The target is a ubiquitin-like protein from an unclassified Luteibacter: MQIFINMLSGKQLALEVEPDTTVDEVKSKIADKEGLPTDRQRLLLPGGKGVLEDGKTLSSYGIGLDAKINLDVKRSRES

The starting binder is a nanobody (VHH): EVQLVESGGGLVQPGGSLRLSCTTSTSISSILNIGWYRQAPGKQRELVASINLLGYINYADSMKGRFTISRDNARNTVFLEMNNLTTEDTAVYYCNALAQLRGEPAKNYWGQGTQVTVSS

Structure prediction before any mutation:
């Protein structure tokens, strides 16, 4: 199934995933395509209802077909 | 297996309204995400609106303010209220549910679709 990552630049990245794909796997796919290290990535559902946690599946967040996920970049002093 | 049955489609004039219904064969508690997708001739299927188990609602930007998704858990039914329709809203509207049945991985399930035609 396909999901969309909304980047701060306004760019939308389409990713091929499965319901059992984990958040950290999504971050790895983003890193492969965009070069942003996984430890700098923060993924959120639109509306700011909390940060998606590594190790959790997309399905555990109810993330379905064509879902939109926002990508935010962590500030350097958070690492 | 999860069966999804759409209803409420039809012919409507521009500026009109329709309410689509999607009834599921399983309890809403097995549904992780459920929503409406549409496909116009020659176009890709696109999300219209969805609601997940956490209560998060996702609307496509083009439907902003015109469409409302809601659900009736007692009837295992999800509704799409469509207002101020234009000819560009003409499409087959599909219900899709991400559901996890006991002992199985979560899967996406599709209904057969219902035709919405907006024409003067």
């Amino acid at each position: 199934m396909q999901i969309f990552i909304n980047m701060l630049s306004g760019k939308q990245l389409a990713l091929e995933v499965e319901p059992d794909t984990t958040v950290d796997e999504v971050k790895s796919k983003i890193a492969d395509k965009e070069g942003l290290p996984t430890d700098r990535q923060r993924l959120l559902l639109p509306g700011g209802k909390g940060v998606l946690e590594d190790g959790k599946t997309l399905s555990s967040y109810g993330i379905g077909l064509d879902a939109k996920i926002n990508l935010d970049v962590k500030r350097s002093r958070e690492s | 297996e999860v069966q999804l049955v759409e209803s409420g489609g039809g012919l409507v004039q521009p500026g009109g309204s329709l309410r689509l219904s999607c009834t599921t064969s399983t309890s809403i508690s097995s549904i992780l995400n459920i929503g409406w997708y549409r496909q116009a001739p020659g176009k890709q299927r696109e999300l219209v609106a969805s609601i997940n188990l956490l209560g998060y609602i996702n609307y496509a930007d083009s439907m902003k303010g015109r469409f409302t998704i809601s659900r009736d858990n007692a009837r295992n039914t999800v509704f799409l209220e469509m207002n101020n329709l234009t000819t560009e809203d003409t499409a087959v509207y599909y219900c899709n549910a991400l559901a996890q049945l006991r002992g199985e991985p979560a899967k996406n399930y599709w209904g057969q679709g219902t035709q919405v035609t907006v024409s003067s």

The site is mostly loop, including the target's Pro19, Leu45, Lys49 and Gly62 through Ala67, with a helix supplying Ser59 and Tyr61. Residues are numbered sequentially along each chain, not by an antibody scheme. Every structure and binding outcome here is computed, and nothing has been measured. Each mutant is built from the current lead and compared with it.

## Mutant 1: Asn96Met

The binder's Asn96, in CDR3, grazes target Leu65. If we introduce Asn96Met, should we expect improvement?

Prediction: No, expect a decline. The mutant has no reliable binding pose. Methionine seems a natural partner for leucine, but it may be too long here.

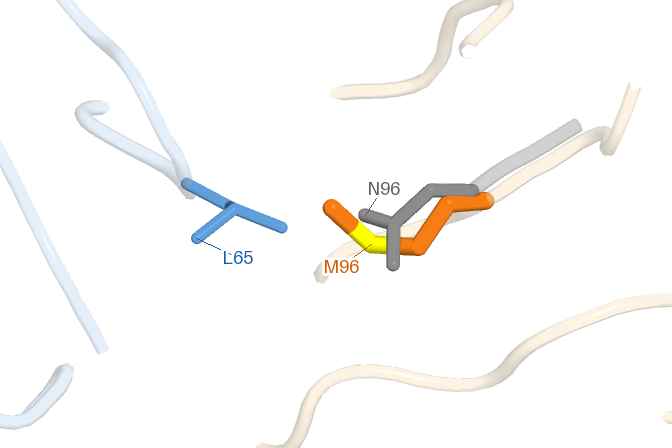
Asn96Met beside Leu65, with the old side chain gray, the new one orange and target residues blue. Dashes in these pictures mark polar contacts in a single prediction; some don't hold up in repeat predictions, and the text doesn't count them.

## Mutant 2: Asn33Phe

Asn33, in CDR1, lightly brushes target Gly62 and Gly64. Does the nanobody bind better with Asn33Phe?

Prediction: Yes, better. The ring lies against both glycines, and binder Asn52 gains a hydrogen bond to the Gly62 backbone. Glycines leave the backbone exposed, which probably suits a flat ring. This becomes the current lead.

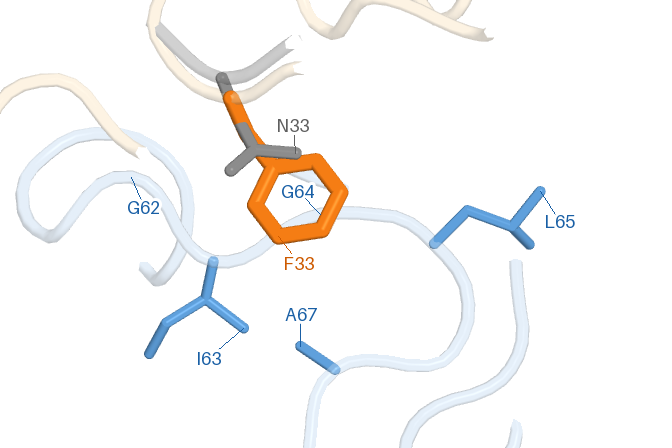
Asn33Phe with target Gly62, Gly64 and Leu65.

## Mutant 3: Asn52His

Asn52, in CDR2, rests against target Gly62 and hydrogen-bonds to the backbone of Tyr61 and Gly62. Is Asn52His worth synthesizing for tighter binding?

Prediction: No, it probably binds far worse. No convincing pose emerges. Histidine's bulkier ring likely cannot reproduce the amide's hydrogen-bond geometry.

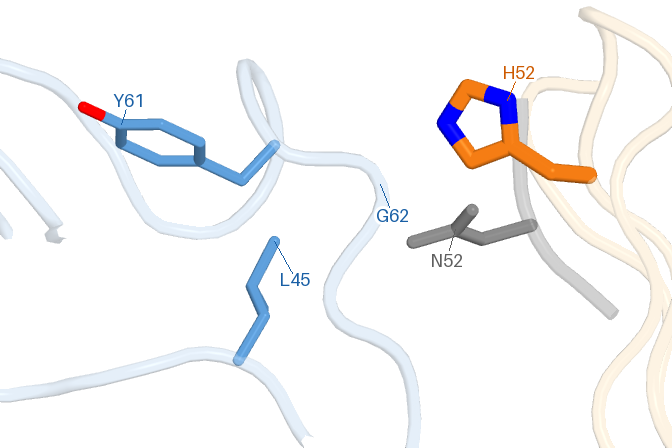
Asn52His with target Leu45, Tyr61 and Gly62.

## Mutant 4: Tyr56Trp

Tyr56, in CDR2, contacts target Leu45 and Lys49 and hydrogen-bonds to the latter's backbone. Where does Tyr56Trp belong: stronger binder, weaker binder or no change?

Prediction: No meaningful change. Tryptophan keeps only the Leu45 contact, suggesting that the hydrogen bond is dispensable. The current lead keeps tyrosine.

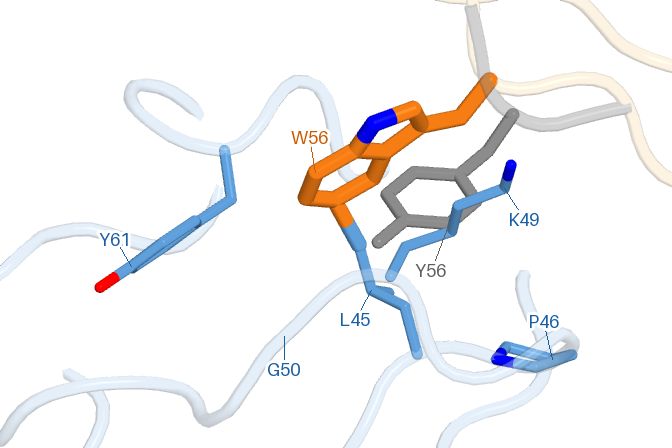
Tyr56Trp with target Leu45, Pro46 and Lys49.

## Mutant 5: Tyr56Ile

Tyr56 again starts against target Leu45 and Lys49. Should Tyr56Ile be considered a gain-of-binding variant?

Prediction: Yes, it gains binding. Isoleucine nestles against Leu45, Pro46 and Lys49, while binder Asn58 picks up contact with target Lys68. A compact, branched side chain seems to fit this loop better than either aromatic. Ile56 joins Phe33 in the current lead.

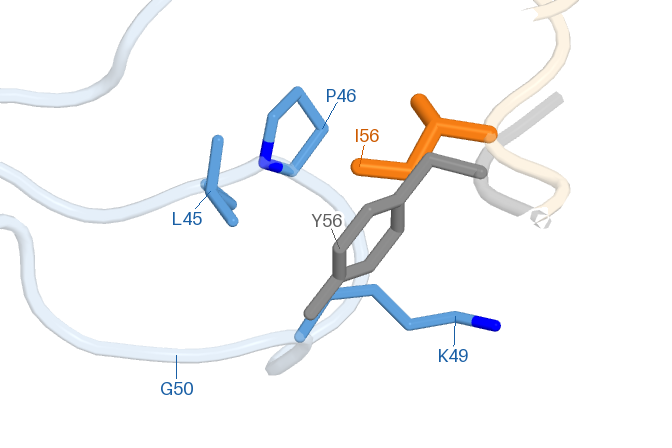
Tyr56Ile with target Leu45, Pro46 and Lys49.

## Mutant 6: Leu98Arg

Leu98, in CDR3, sits against target Pro19 and Ser59. Does Leu98Arg help or harm binding?

Prediction: It harms, severely. The binder cannot be placed with confidence. A long, charged side chain is probably hard to accommodate in leucine's space.

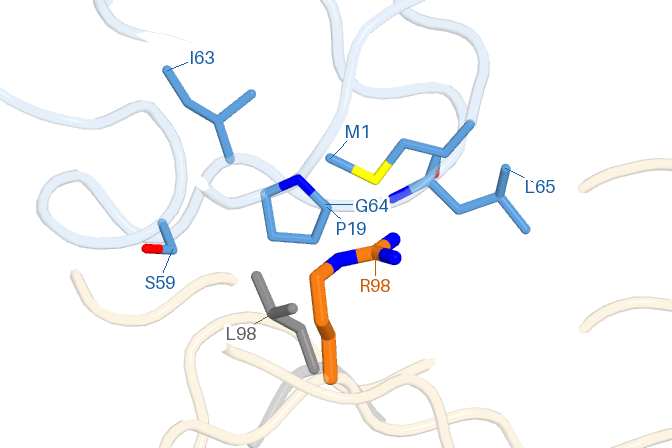
Leu98Arg overlaid on the earlier design's pose, near target Pro19 and Ser59.

## Mutant 7: Leu98Phe

Leu98 still spans target Pro19 and Ser59. If we introduce Leu98Phe, should we expect improvement?

Prediction: No, expect a steep decline. Again there is no dependable pose. Phenylalanine is hydrophobic like leucine, so size or shape probably matters too.

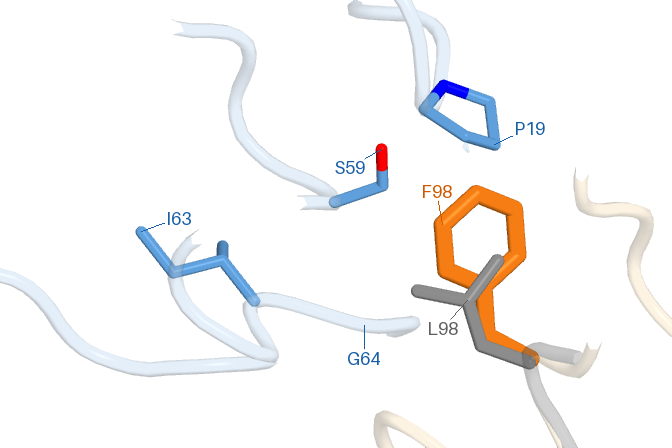
Leu98Phe overlaid on the earlier design's pose, near target Pro19 and Ser59.

## Mutant 8: Asn108Gln

Asn108, in CDR3, only just reaches target Met1 and Pro19. Does the nanobody bind better with Asn108Gln?

Prediction: Yes, better. Glutamine settles against Met1, its extra methylene likely adding reach while keeping the neutral amide. The current lead takes on Gln108.

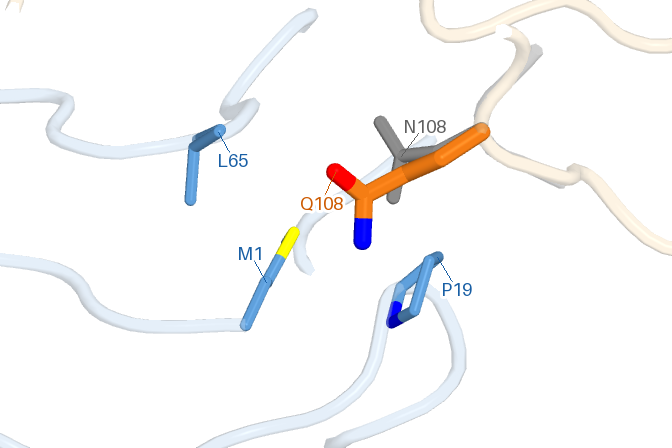
Asn108Gln with target Met1, Pro19 and Leu65.

## Mutant 9: Leu54Tyr

Leu54, in CDR2, skims target Leu45, Lys49 and Tyr61. Is Leu54Tyr worth synthesizing for tighter binding?

Prediction: No, it probably binds worse. The new tyrosine meets Tyr61 and hydrogen-bonds to the target's Ser60 backbone. However, binder Asn52 loses its bond to Tyr61, and Ile56 leaves Pro46. The ring seems to make its contacts at its neighbors' expense.

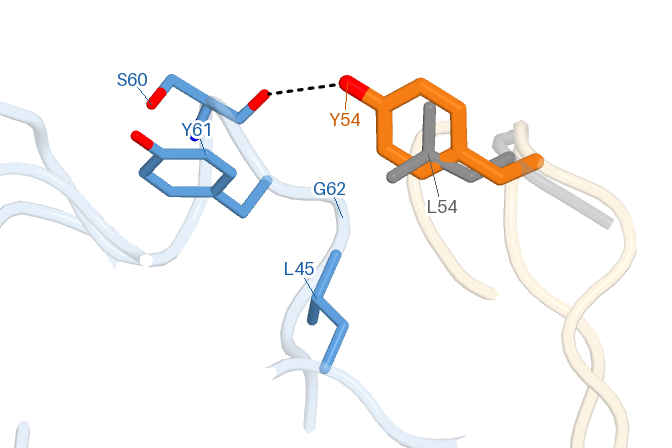
Leu54Tyr with target Leu45, Ser60 and Tyr61.

## Mutant 10: Phe33Asn

Phe33 now covers target Gly62, Gly64 and Leu65. Where does the reversion Phe33Asn belong: stronger binder, weaker binder or no change?

Prediction: Much weaker binder. Asparagine hydrogen-bonds to the Gly62 backbone and touches Gly64, but misses Leu65. Binder Asn52 loses its bond to Gly62, and Asn58 trades a hydrogen bond with target Lys68 for one with the Asp66 backbone. Lys68 gains a hydrogen bond to the binder's Tyr59 backbone and a salt bridge to its Asp61. These polar gains apparently cannot replace the ring.

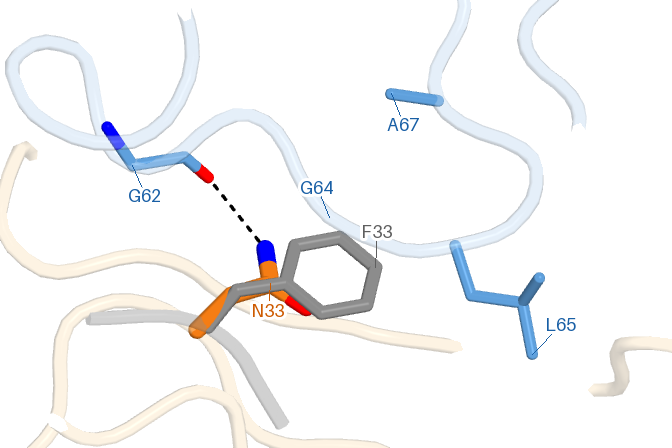
Phe33Asn with target Gly62, Gly64 and Leu65.

## Mutant 11: Phe33Ser

Phe33 again starts over target Gly62, Gly64 and Leu65. Should Phe33Ser be considered a gain-of-binding variant?

Prediction: No, it loses binding. Serine hardly reaches Gly62, though binder Asn58, Tyr59 and Asp61 make the same new bonds as in Phe33Asn. Lost ring packing probably underlies both declines, but the contacts do not clearly explain why serine costs less.

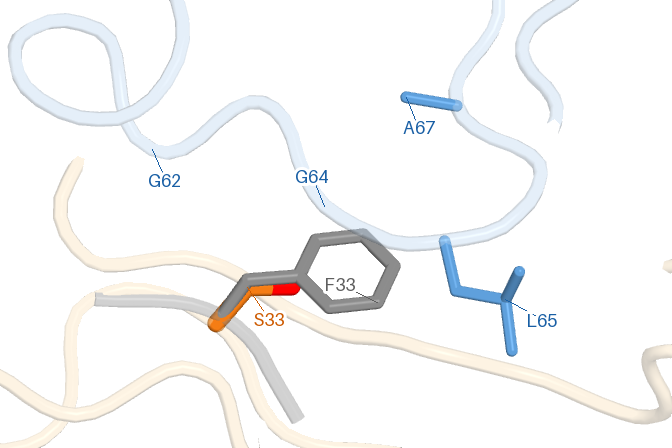
Phe33Ser with target Gly62, Gly64 and Leu65.

## Mutant 12: Gln108Glu

Gln108 leans against target Met1. Does Gln108Glu help or harm binding?

Prediction: It harms, greatly. No trustworthy pose is found. Glutamate has nearly the same shape as glutamine, so its negative charge is the likely cause.

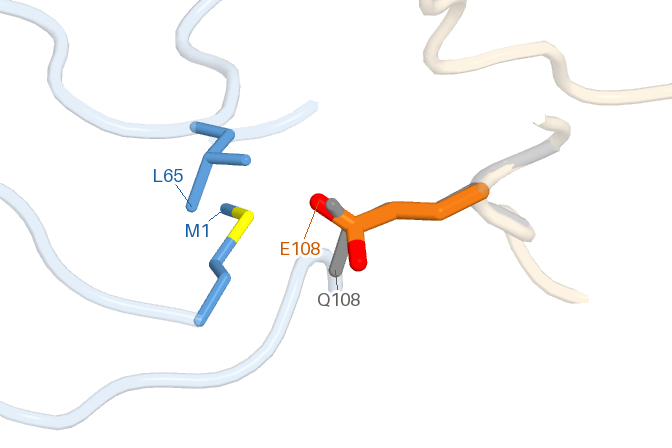
Gln108Glu overlaid on the earlier design's pose, near target Met1 and Leu65.

## Mutant 13: Gln108Gly

Gln108 remains in contact with target Met1. If we introduce Gln108Gly, should we expect improvement?

Prediction: No, expect a large decline. Glycine holds no stable contact, the binder shifts, and its Asn58 lets go of target Lys68. Removing the side chain may both cost an anchor and loosen CDR3.

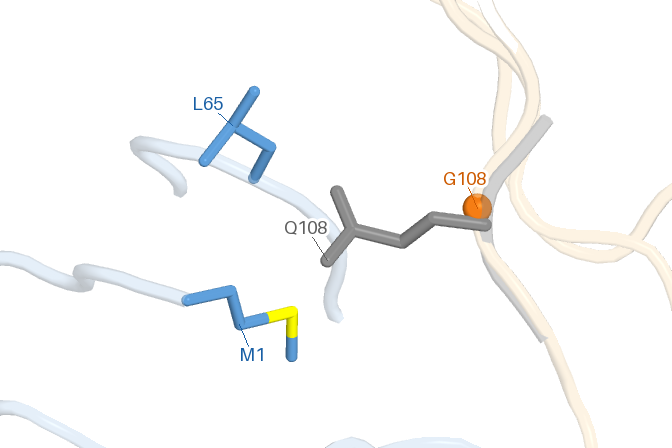
Gln108Gly with target Met1 and Leu65.

## Mutant 14: Asn58Lys

Asn58, in CDR2, lies against target Lys68 and hydrogen-bonds to it. Does the nanobody bind better with Asn58Lys?

Prediction: No, far worse. The docking becomes uncertain. Lysine cannot accept a hydrogen bond as the amide does, and it probably repels Lys68.

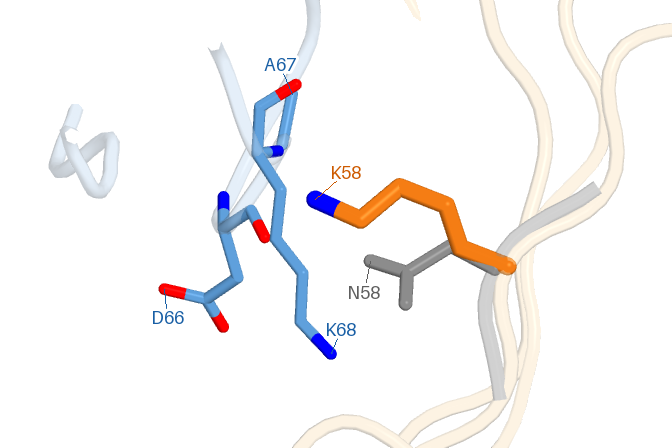
Asn58Lys overlaid on the earlier design's pose, near target Asp66 and Lys68.

## Mutant 15: Leu98His

Leu98 continues to touch target Pro19 and Ser59. Is Leu98His worth synthesizing for tighter binding?

Prediction: No, it probably binds much worse, and its pose is unresolved. Together with arginine and phenylalanine, this polar ring suggests that the spot needs both leucine's shape and its nonpolar character.

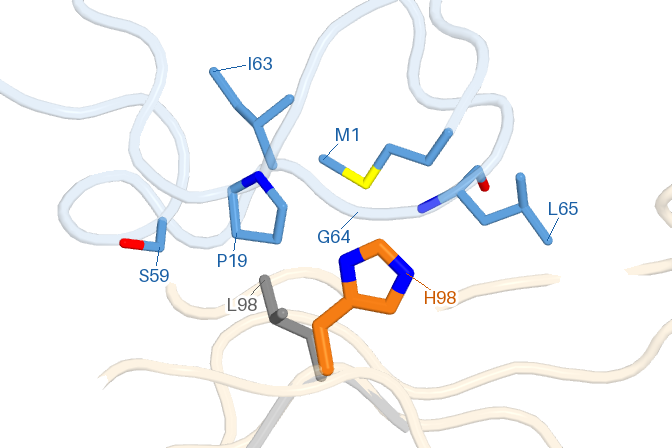
Leu98His overlaid on the earlier design's pose, near target Pro19 and Ser59.

## Mutant 16: Asn96Phe

Asn96 has only glancing contact with target Leu65. Where does Asn96Phe belong: stronger binder, weaker binder or no change?

Prediction: Much weaker binder. The ring does press against Leu65, but binder Asn58 loses both its packing and its hydrogen bond with target Lys68. As with methionine, added bulk may disturb the wider fit.

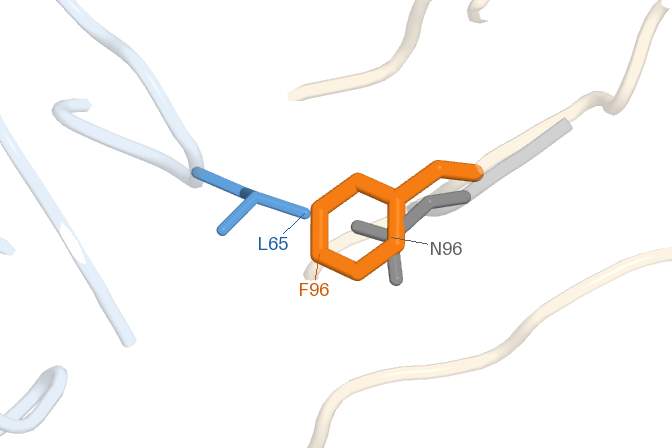
Asn96Phe beside target Leu65.

## What this target wants

The best design overall carries Asn33Phe, Tyr56Ile and Asn108Gln: EVQLVESGGGLVQPGGSLRLSCTTSTSISSILFIGWYRQAPGKQRELVASINLLGIINYADSMKGRFTISRDNARNTVFLEMNNLTTEDTAVYYCNALAQLRGEPAKQYWGQGTQVTVSS

It is predicted to bind far better than the starting nanobody, with moderate confidence in the modelled interface.

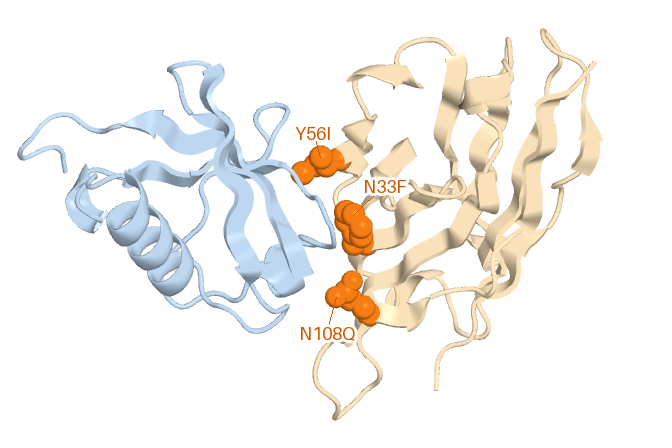
The final complex, with the target pale blue, the binder pale orange and side chains that differ from the start as orange spheres.

The predictions favor close packing matched to each patch: an aromatic ring at binder position 33 over target Gly62, Gly64 and Leu65, a branched aliphatic side chain at 56 against Leu45, Pro46 and Lys49, and leucine at 98 against Pro19 and Ser59. They also favor neutral amides: Asn52 for the target's Tyr61 and Gly62 backbone, Asn58 for Lys68, and the longer Gln108 for Met1.

Untested binder residues complete the modelled interface. Leu32 meets target Ser59, while framework Tyr37, Leu47 and Trp110 gather around Leu65 and Asp66, with Tyr37 hydrogen-bonding to the Leu65 backbone.

The predictions argue against extra bulk at binder positions 52, 54, 96 and 98, small polar residues at 33, glycine or negative charge at 108, and positive charge at 58 or 98. A new contact is not enough if it costs the ones around it.